# Editing a minibinder against a Microbacterium lacticum serine hydrolase domain

The starting design is a 65-residue minibinder with three strands and a helix, modelled against a serine hydrolase domain-containing protein from Microbacterium lacticum.

Target sequence, possibly one domain of the protein: KTYTSLAIGFLADEGRLRLDDSAGDLLGEPNPHGITVRHLLTMNTGHDSAQIDTVGDDPRNLLRIAPAHEPGAFFAYNSPATHALSAIVTAVTGEPLTAYLRPRLLDPLGIGERWMSPVGGIEHGASGYHLTVDDLARTATMLGAGGVWQGRQVAPAWYVDEMSRPWSVTAAFDGPPAAEGEMNDWALG

Starting binder: MIERQRIRFPREDGLPVVVITIDVRENGDRRTVRVYLYLDPNGRLLRTRSTSDVDVEAFLNRYFF

Computed backbone of the complex, before any changes:
């Protein structure tokens, strides 16, 4: 999930999308419920767990199912949302998620050859990279340093800062907001 | 089923640690899985710990990264 979120961050930093863009416009799909990239990133699409379980292999189904709650107002852990973000990366760039990330993230971190299993012809984005714990530790170290790895600004600093912001004012969930200095999954995938 | 994820970057004995906390709901029960990545001063992984009997690599690949 983290890697898919970083790919969106690179696209946003490059001016190729905005976080409040319609997910439907980017995917070429009707979007009657107004689901944005930010709703997908924060898992605040408004769907409950039962609805999410019906999405299956086509993440565009999230745009088709009328959410039980207003988008932006209800958090539910949502792997199809991350799969939809992977589809957005491919739609905007013409590349699979991993190919887009290779020169921007994986090479700078020294992460070796990796691939992600597709679902419905789109790299899943939520899991399946099969990274070593050392690869994951490099990624986490870079995030904890504000996007910097070995003196290089790898991830956009403004986006890493956004990844660390609590979303408690825009989402309902059972638990306290992130403590100061914590990163949460609502912006980070 | 995962309800919440958090990451922290504390120090222990002057060395960086990455602490990943995942709150899980299974069959109506809630539990917290905490994973510790202990790093050297250069950010290289020294060892891992978990508060649960999980394969740390597989767990983090599936649920956090």
């Amino acid at each position: 999930k983290t890697y898919t979120s970083l790919a969106i961050g690179f696209l946003a930093d490059e001016g190729r999308l905005r976080l409040d863009d319609s997910a439907g416009d980017l995917l070429g799909e009707p979007n009657p419920h107004g689901i944005t990239v930010r709703h997908l990133l924060t898992m605040n699409t408004g769907h409950d767990s039962a609805q999410i379980d019906t999405v299956g292999d086509d993440p565009r189904n999230l745009l088709r199912i009328a959410p039980a709650h207003e988008p932006g107002a209800f958090f539910a852990y949502n792997s199809p949302a991350t799969h939809a973000l992977s589809a957005i990366v491919t739609a905007v760039t013409g590349e699979p998620l991993t190919a887009y990330l290779r020169p921007r993230l994986l090479d700078p971190l020294g992460i070796g050859e990796r691939w992600m299993s597709p679902v419905g012809g789109i790299e899943h984005g939520a899991s399946g990279y099969h990274l070593t714990v050392d690869d994951l530790a490099r990624t986490a170290t870079m995030l904890g340093a504000g996007g910097v790895w070995q003196g290089r600004q790898v991830a956009p600093a403004w986006y890493v800062d956004e990844m660390s912001r609590p979303w408690s004012v825009t989402a309902a969930f059972d638990g306290p907001p992130a403590a100061e200095g914590e990163m949460n999954d609502w912006a980070l995938g | 089923m995962i309800e919440r994820q958090r990451i922290r970057f504390p120090r222990e004995d002057g060395l960086p640690v990455v602490v990943i906390t995942i709150d899980v709901r299974e069959n109506g029960d809630r539990r917290t899985v905490r994973v510790y990545l202990y790093l050297d001063p250069n950010g290289r992984l020294l060892r891992t710990r978990s508060t649960s009997d999980v394969d740390v690599e597989a767990f983090l690949n599936r649920y956090f990264f």

The binder's first strand lies along target loops, where I7 pairs backbones with target M183 and R8 forms a salt bridge with target E182. Binder F9, V18, L37, L45 and L60 cover a helical stretch of the target from V133 to G144, and the terminal F65 settles against target T2, Y3, L136 and T139.

Every structure and binding outcome here is computed; none is measured. Each round edits the baseline, meaning the best design so far.

## Round 1: L37Y and R44N

With L37→Y + R44→N, affinity for the target will probably decrease. On the third strand, leucine rests against target A137, while tyrosine also reaches target V133 and L136. In a binder loop, asparagine removes a like-charge approach to target R138. Both changes look helpful, so the contacts do not explain the loss. The baseline stays.

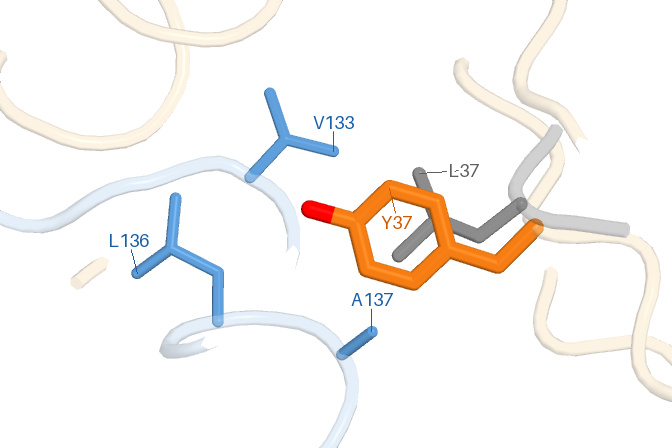
L37→Y beside target V133, L136 and A137, with the old side chain gray, the new one orange and target residues blue. Only one of the repeated predictions is pictured each time, with dashes for its possible hydrogen bonds; the text follows the consensus of the predictions, so the two can differ.

## Round 2: L37F and L39A

For L37→F + L39→A, predicted binding heads sharply downward. The variant cannot be placed reliably on the target. In the baseline, L37 meets target A137, and L39 grazes target A137 and T141. A rigid ring beside a shortened neighbour may fit this helical surface poorly, or disturb the binder's own sheet. Neither edit is kept.

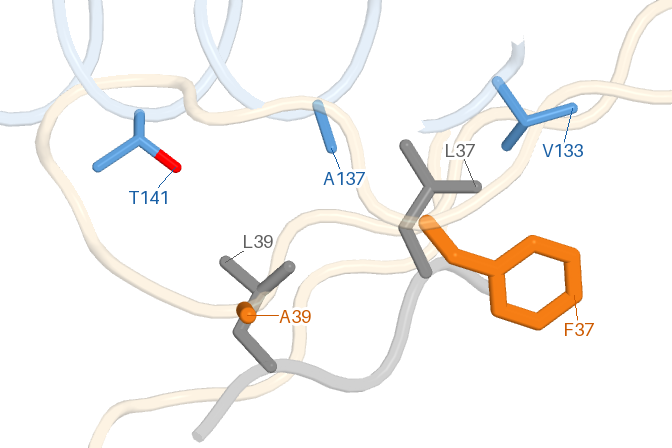
L37→F + L39→A overlaid on the baseline pose, near target V133, A137 and T141.

## Round 3: E3L and L37V

Judged against the baseline, the E3→L + L37→V variant has a looser predicted hold. Position 3, on the first strand, is marginal either way. Valine at 37 touches target V133 instead of A137, and binder L45 also loses target A137. Larger and smaller replacements have both fared worse, suggesting that leucine suits this spot, although each came with another edit. The baseline stands.

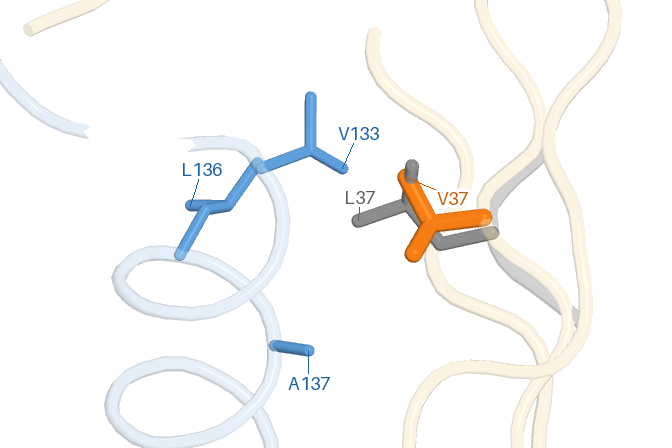
L37→V with target V133, L136 and A137.

## Round 4: R4I, L60F and F64Y

Under R4→I + L60→F + F64→Y, modelled binding is much worse, and no dependable complex emerges. Baseline R4 lies against target F173 and P176 and hydrogen-bonds to the latter's backbone, which an isoleucine side chain cannot do. In the binder helix, L60 meets target L136, and the F64 backbone bonds to target T2. Added bulk there might also hurt. All three edits are dropped.

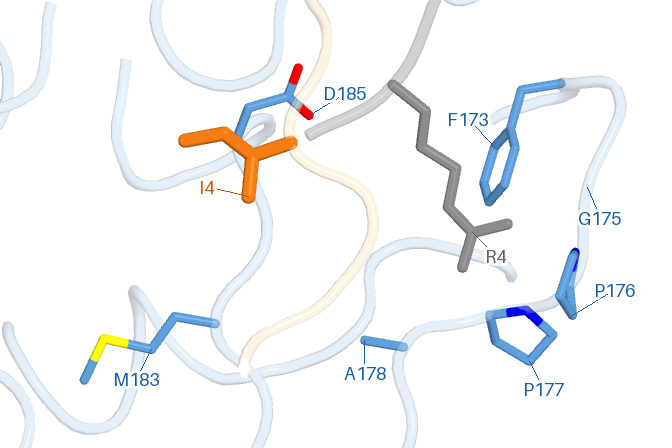
R4→I overlaid on the baseline pose, near target F173, P176 and P177.

## Round 5: Q5H, I7M and R62E

With Q5→H + I7→M + R62→E, affinity will probably stay about level. On the first strand, histidine rests on target D185 and W186, where glutamine made only glancing contacts. Methionine reaches target A140 but gives up isoleucine's packing and backbone bond with target M183. Helix position 62 stays peripheral. Gains and losses may cancel, and the baseline is unchanged.

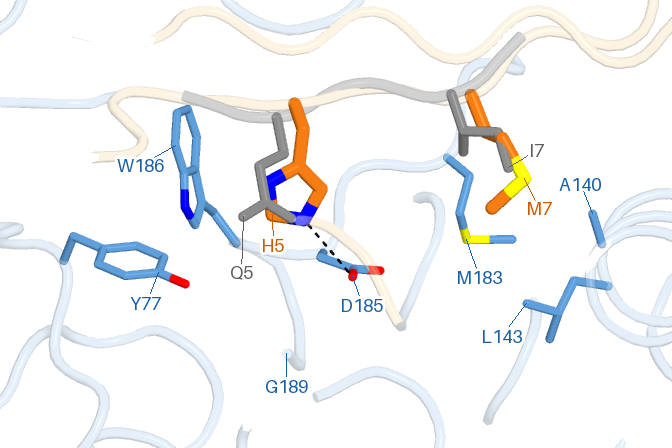
Q5→H + I7→M among target A140, M183, D185 and W186.

## Round 6: I2V and Q5I

For I2→V + Q5→I, the predicted direction of binding is downward. Valine preserves position 2's contact with target Y77, and isoleucine at 5 joins it there. The contacts show no clear cause for the decline, though a branched hydrocarbon may be a poor neighbour for target D185. The pair is set aside.

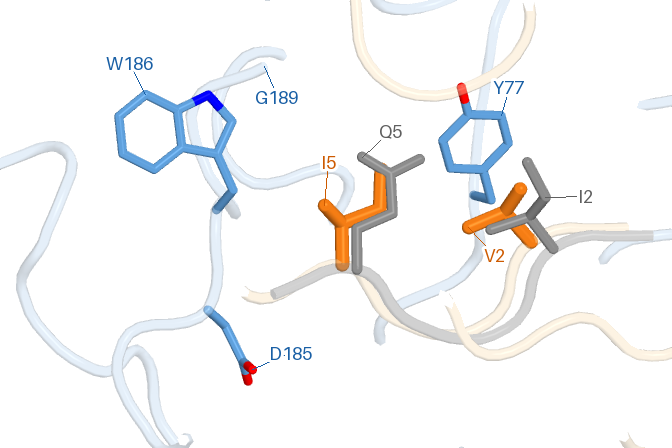
I2→V + Q5→I near target Y77, D185 and W186.

## Round 7: Q5R, I7M and N42D

Against the baseline, Q5→R + I7→M + N42→D gives a firmer predicted hold. Arginine's long side chain donates a hydrogen bond to the backbone of target G189, beyond glutamine's contacts. Methionine again reaches target A140, this time retaining both the packing and the backbone bond with target M183. Loop position 42 has no lasting target contact before or after.

The added reach at 5 and 7 is a plausible cause, but no edit is isolated. All three enter the baseline.

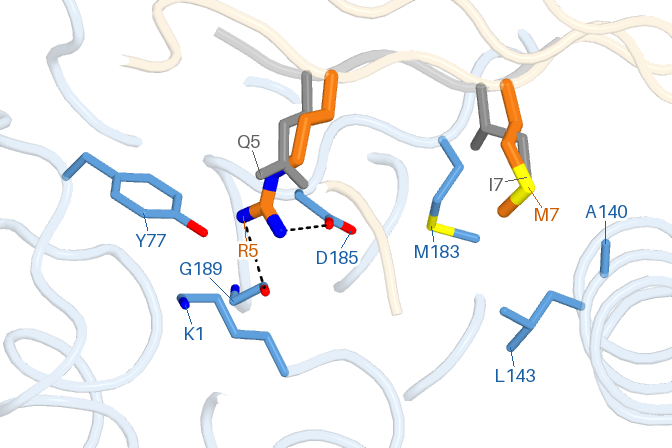
Q5→R + I7→M with target A140, M183 and G189.

## Round 8: V18S and F64L

Under V18→S + F64→L, binding is predicted to be far worse, with the binder's placement uncertain. Baseline V18, on the second strand, covers target A140, a nonpolar spot that probably suits a hydroxyl poorly. Leucine could in principle keep the backbone bond from 64 to target T2, but it removes an aromatic ring. Either edit could be responsible, and both are discarded.

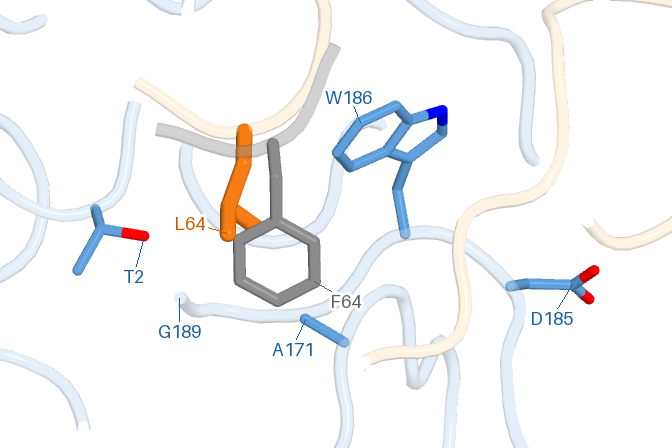
F64→L near target T2, D185 and W186.

## Round 9: R4Y, F64I and F65Y

With R4→Y + F64→I + F65→Y, affinity is expected to fall. Tyrosine at 4 lies against target F173, G175 and P176 but loses arginine's hydrogen bonds to the target backbone at P176 and P177. Isoleucine at 64 still bonds to target T2.

Tyrosine at 65 keeps phenylalanine's packing and bonds to the backbone of target L136, yet loses its backbone pairing with target T2. Binder R5 also releases target G189. The new bonds apparently fail to compensate, so the baseline remains.

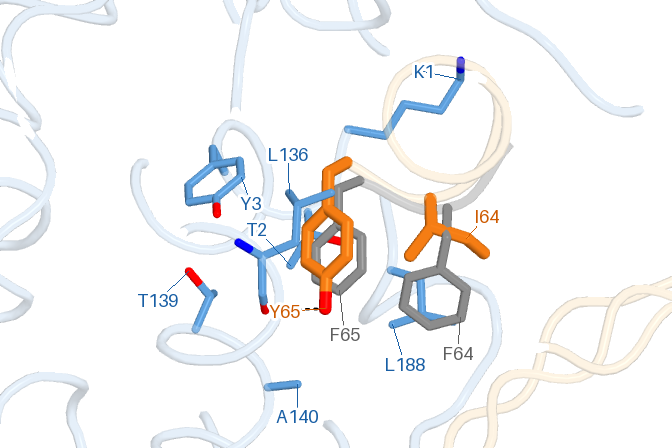
F64→I + F65→Y with target K1, T2, Y3, L136 and T139.

## Round 10: I2V and F64H

For I2→V + F64→H, computed binding moves downward. Valine keeps target Y77 and adds target W186. Histidine preserves the backbone bond to target T2 and gains a hydrogen bond to target D185. These additions do not explain the decline, although a polar ring may pay a price for leaving water. Neither edit carries forward.

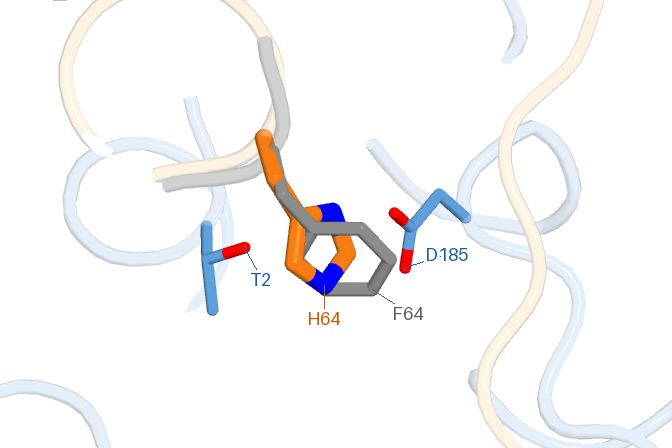
F64→H beside target T2 and D185.

## Round 11: R5F, R8K and F9V

Compared with the baseline, R5→F + R8→K + F9→V has a far looser predicted hold, and its position on the target is unresolved. Phenylalanine cannot supply R5's side-chain bond to target G189. Lysine retains the charge that R8 offers target E182, but with shorter reach. Valine removes the loop ring that covers target G144, where glycine's lack of a side chain presumably leaves room for bulk. The edits are rejected together.

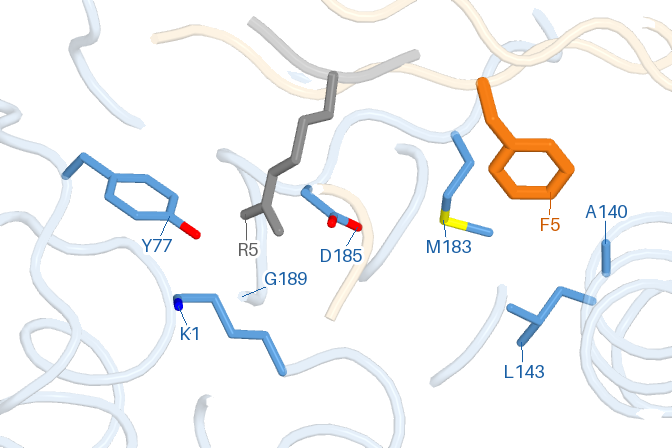
R5→F overlaid on the baseline pose, near target Y77, D185 and G189.

## Round 12: I2V and R62E

Under I2→V + R62→E, predicted binding is better. Valine still meets target Y77, and binder R5 now rests there too. Arginine at 62 only skimmed target Y77, whereas the glutamate's backbone hydrogen-bonds to target K1. A smaller residue at 2 may make room for R5, and a negative charge may suit the nearby lysine.

Each edit has appeared in variants that did not improve, so context seems to matter. Both join the baseline.

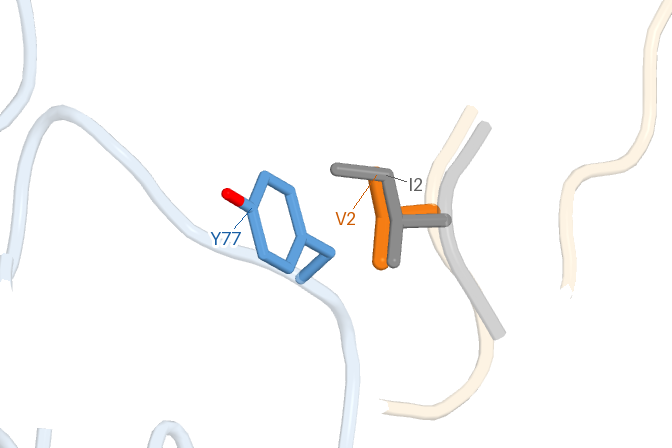
I2→V against target Y77.

## Round 13: V2I, R6M and L60E

With V2→I + R6→M + L60→E, affinity will probably drop steeply; the model finds no trustworthy arrangement. Position 2 merely regains its earlier residue beside target Y77. Methionine removes R6's positive charge next to target E182 and D185, while glutamate puts a charge where L60 meets nonpolar target L136. Those two mismatches are the likelier causes. The baseline holds.

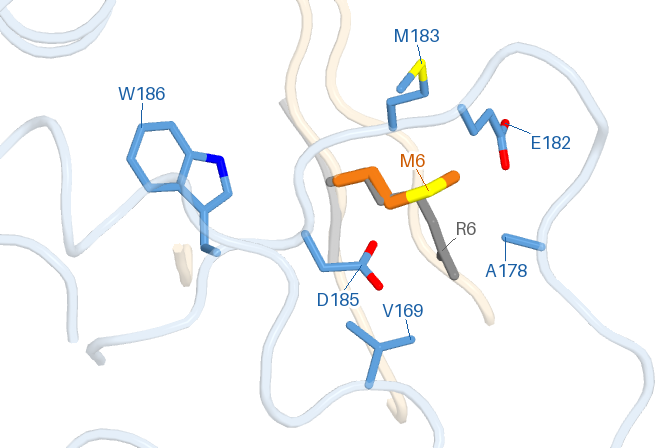
R6→M overlaid on the baseline pose, near target E182, M183 and D185.

## Round 14: R25K and R44E

For R25→K + R44→E, predicted binding shows no clear movement. On the second strand, lysine loses arginine's faint contact with target D174 and G175. Loop residue 44, previously without a stable partner, now forms a salt bridge with target R138 and leans on target W149. A bridge at the rim may gain little over contact with water. The edits are not adopted.

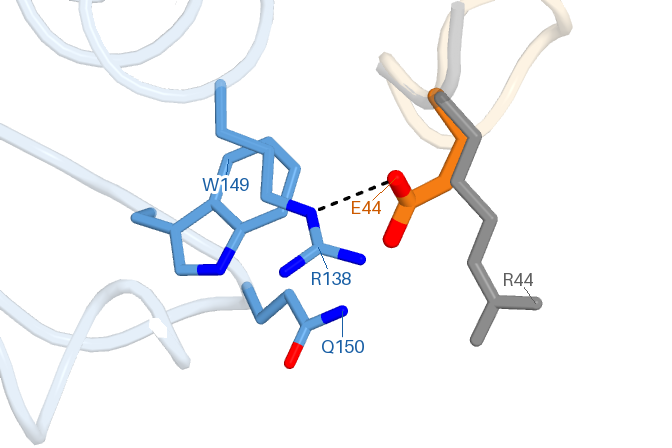
R44→E with target R138, W149 and Q150.

## Round 15: R44E and T51S

Judged against the baseline, the modelled hold of R44→E + T51→S is neither firmer nor looser. Glutamate again engages target R138 and W149, while loop position 51 has no persistent target contact with either side chain. The repeat suggests that this salt bridge adds little. The baseline is retained.

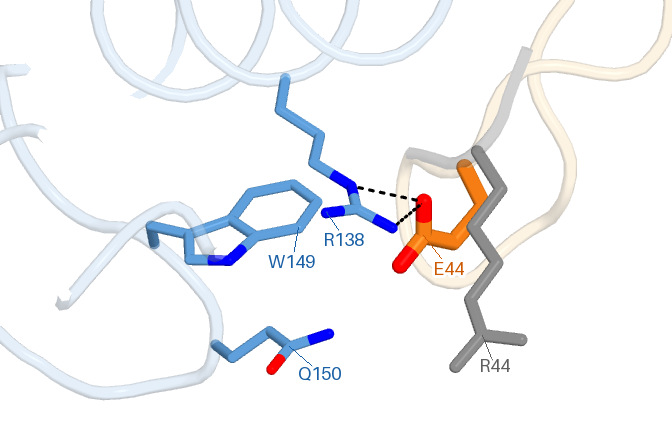
R44→E beside target R138 and W149.

## What this target wants from a binder

The best design comes from round 12 and carries I2→V + Q5→R + I7→M + N42→D + R62→E. Its modelled interface is confident, and it is predicted to bind far better than the start.

Final binder: MVERRRMRFPREDGLPVVVITIDVRENGDRRTVRVYLYLDPDGRLLRTRSTSDVDVEAFLNEYFF

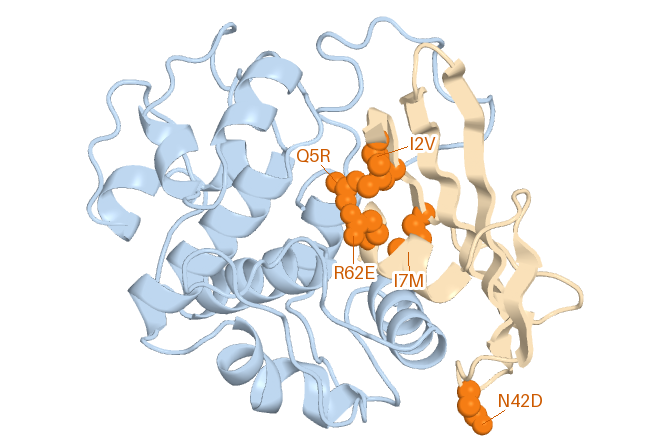
The final complex, with the target pale blue, the binder pale orange and side chains that differ from the start as orange spheres.

The predictions favor nonpolar cover for the target's helical face: binder M7 and V18 at target A140, F9 at target G144, L37 and L45 at target A137, and L60 at target L136. At the binder's end, they favor F64 against target W186 and F65 against target T2, Y3, L136 and T139, with backbone bonds to target K1 and T2. Binder E57 and N61 add hydrogen bonds to the target backbone at V133 and L131.

Along the target's loops, the predictions favor a compact nonpolar residue at binder position 2 beside target Y77, and arginines nearby. Binder R4 meets target P177, R5 bonds to target G189, and R6 lies by target E182 and D185. The unedited binder R30 and R34 form salt bridges with target D174 and E182.

Because the edits came in groups, these preferences are inferences. The predictions argue against polar residues at binder positions 18 and 60, resizing L37, replacing F64, and trading the arginines at 4 to 6 for uncharged side chains. They also caution against relying on added contacts alone, since several variants gain them with no gain in predicted affinity.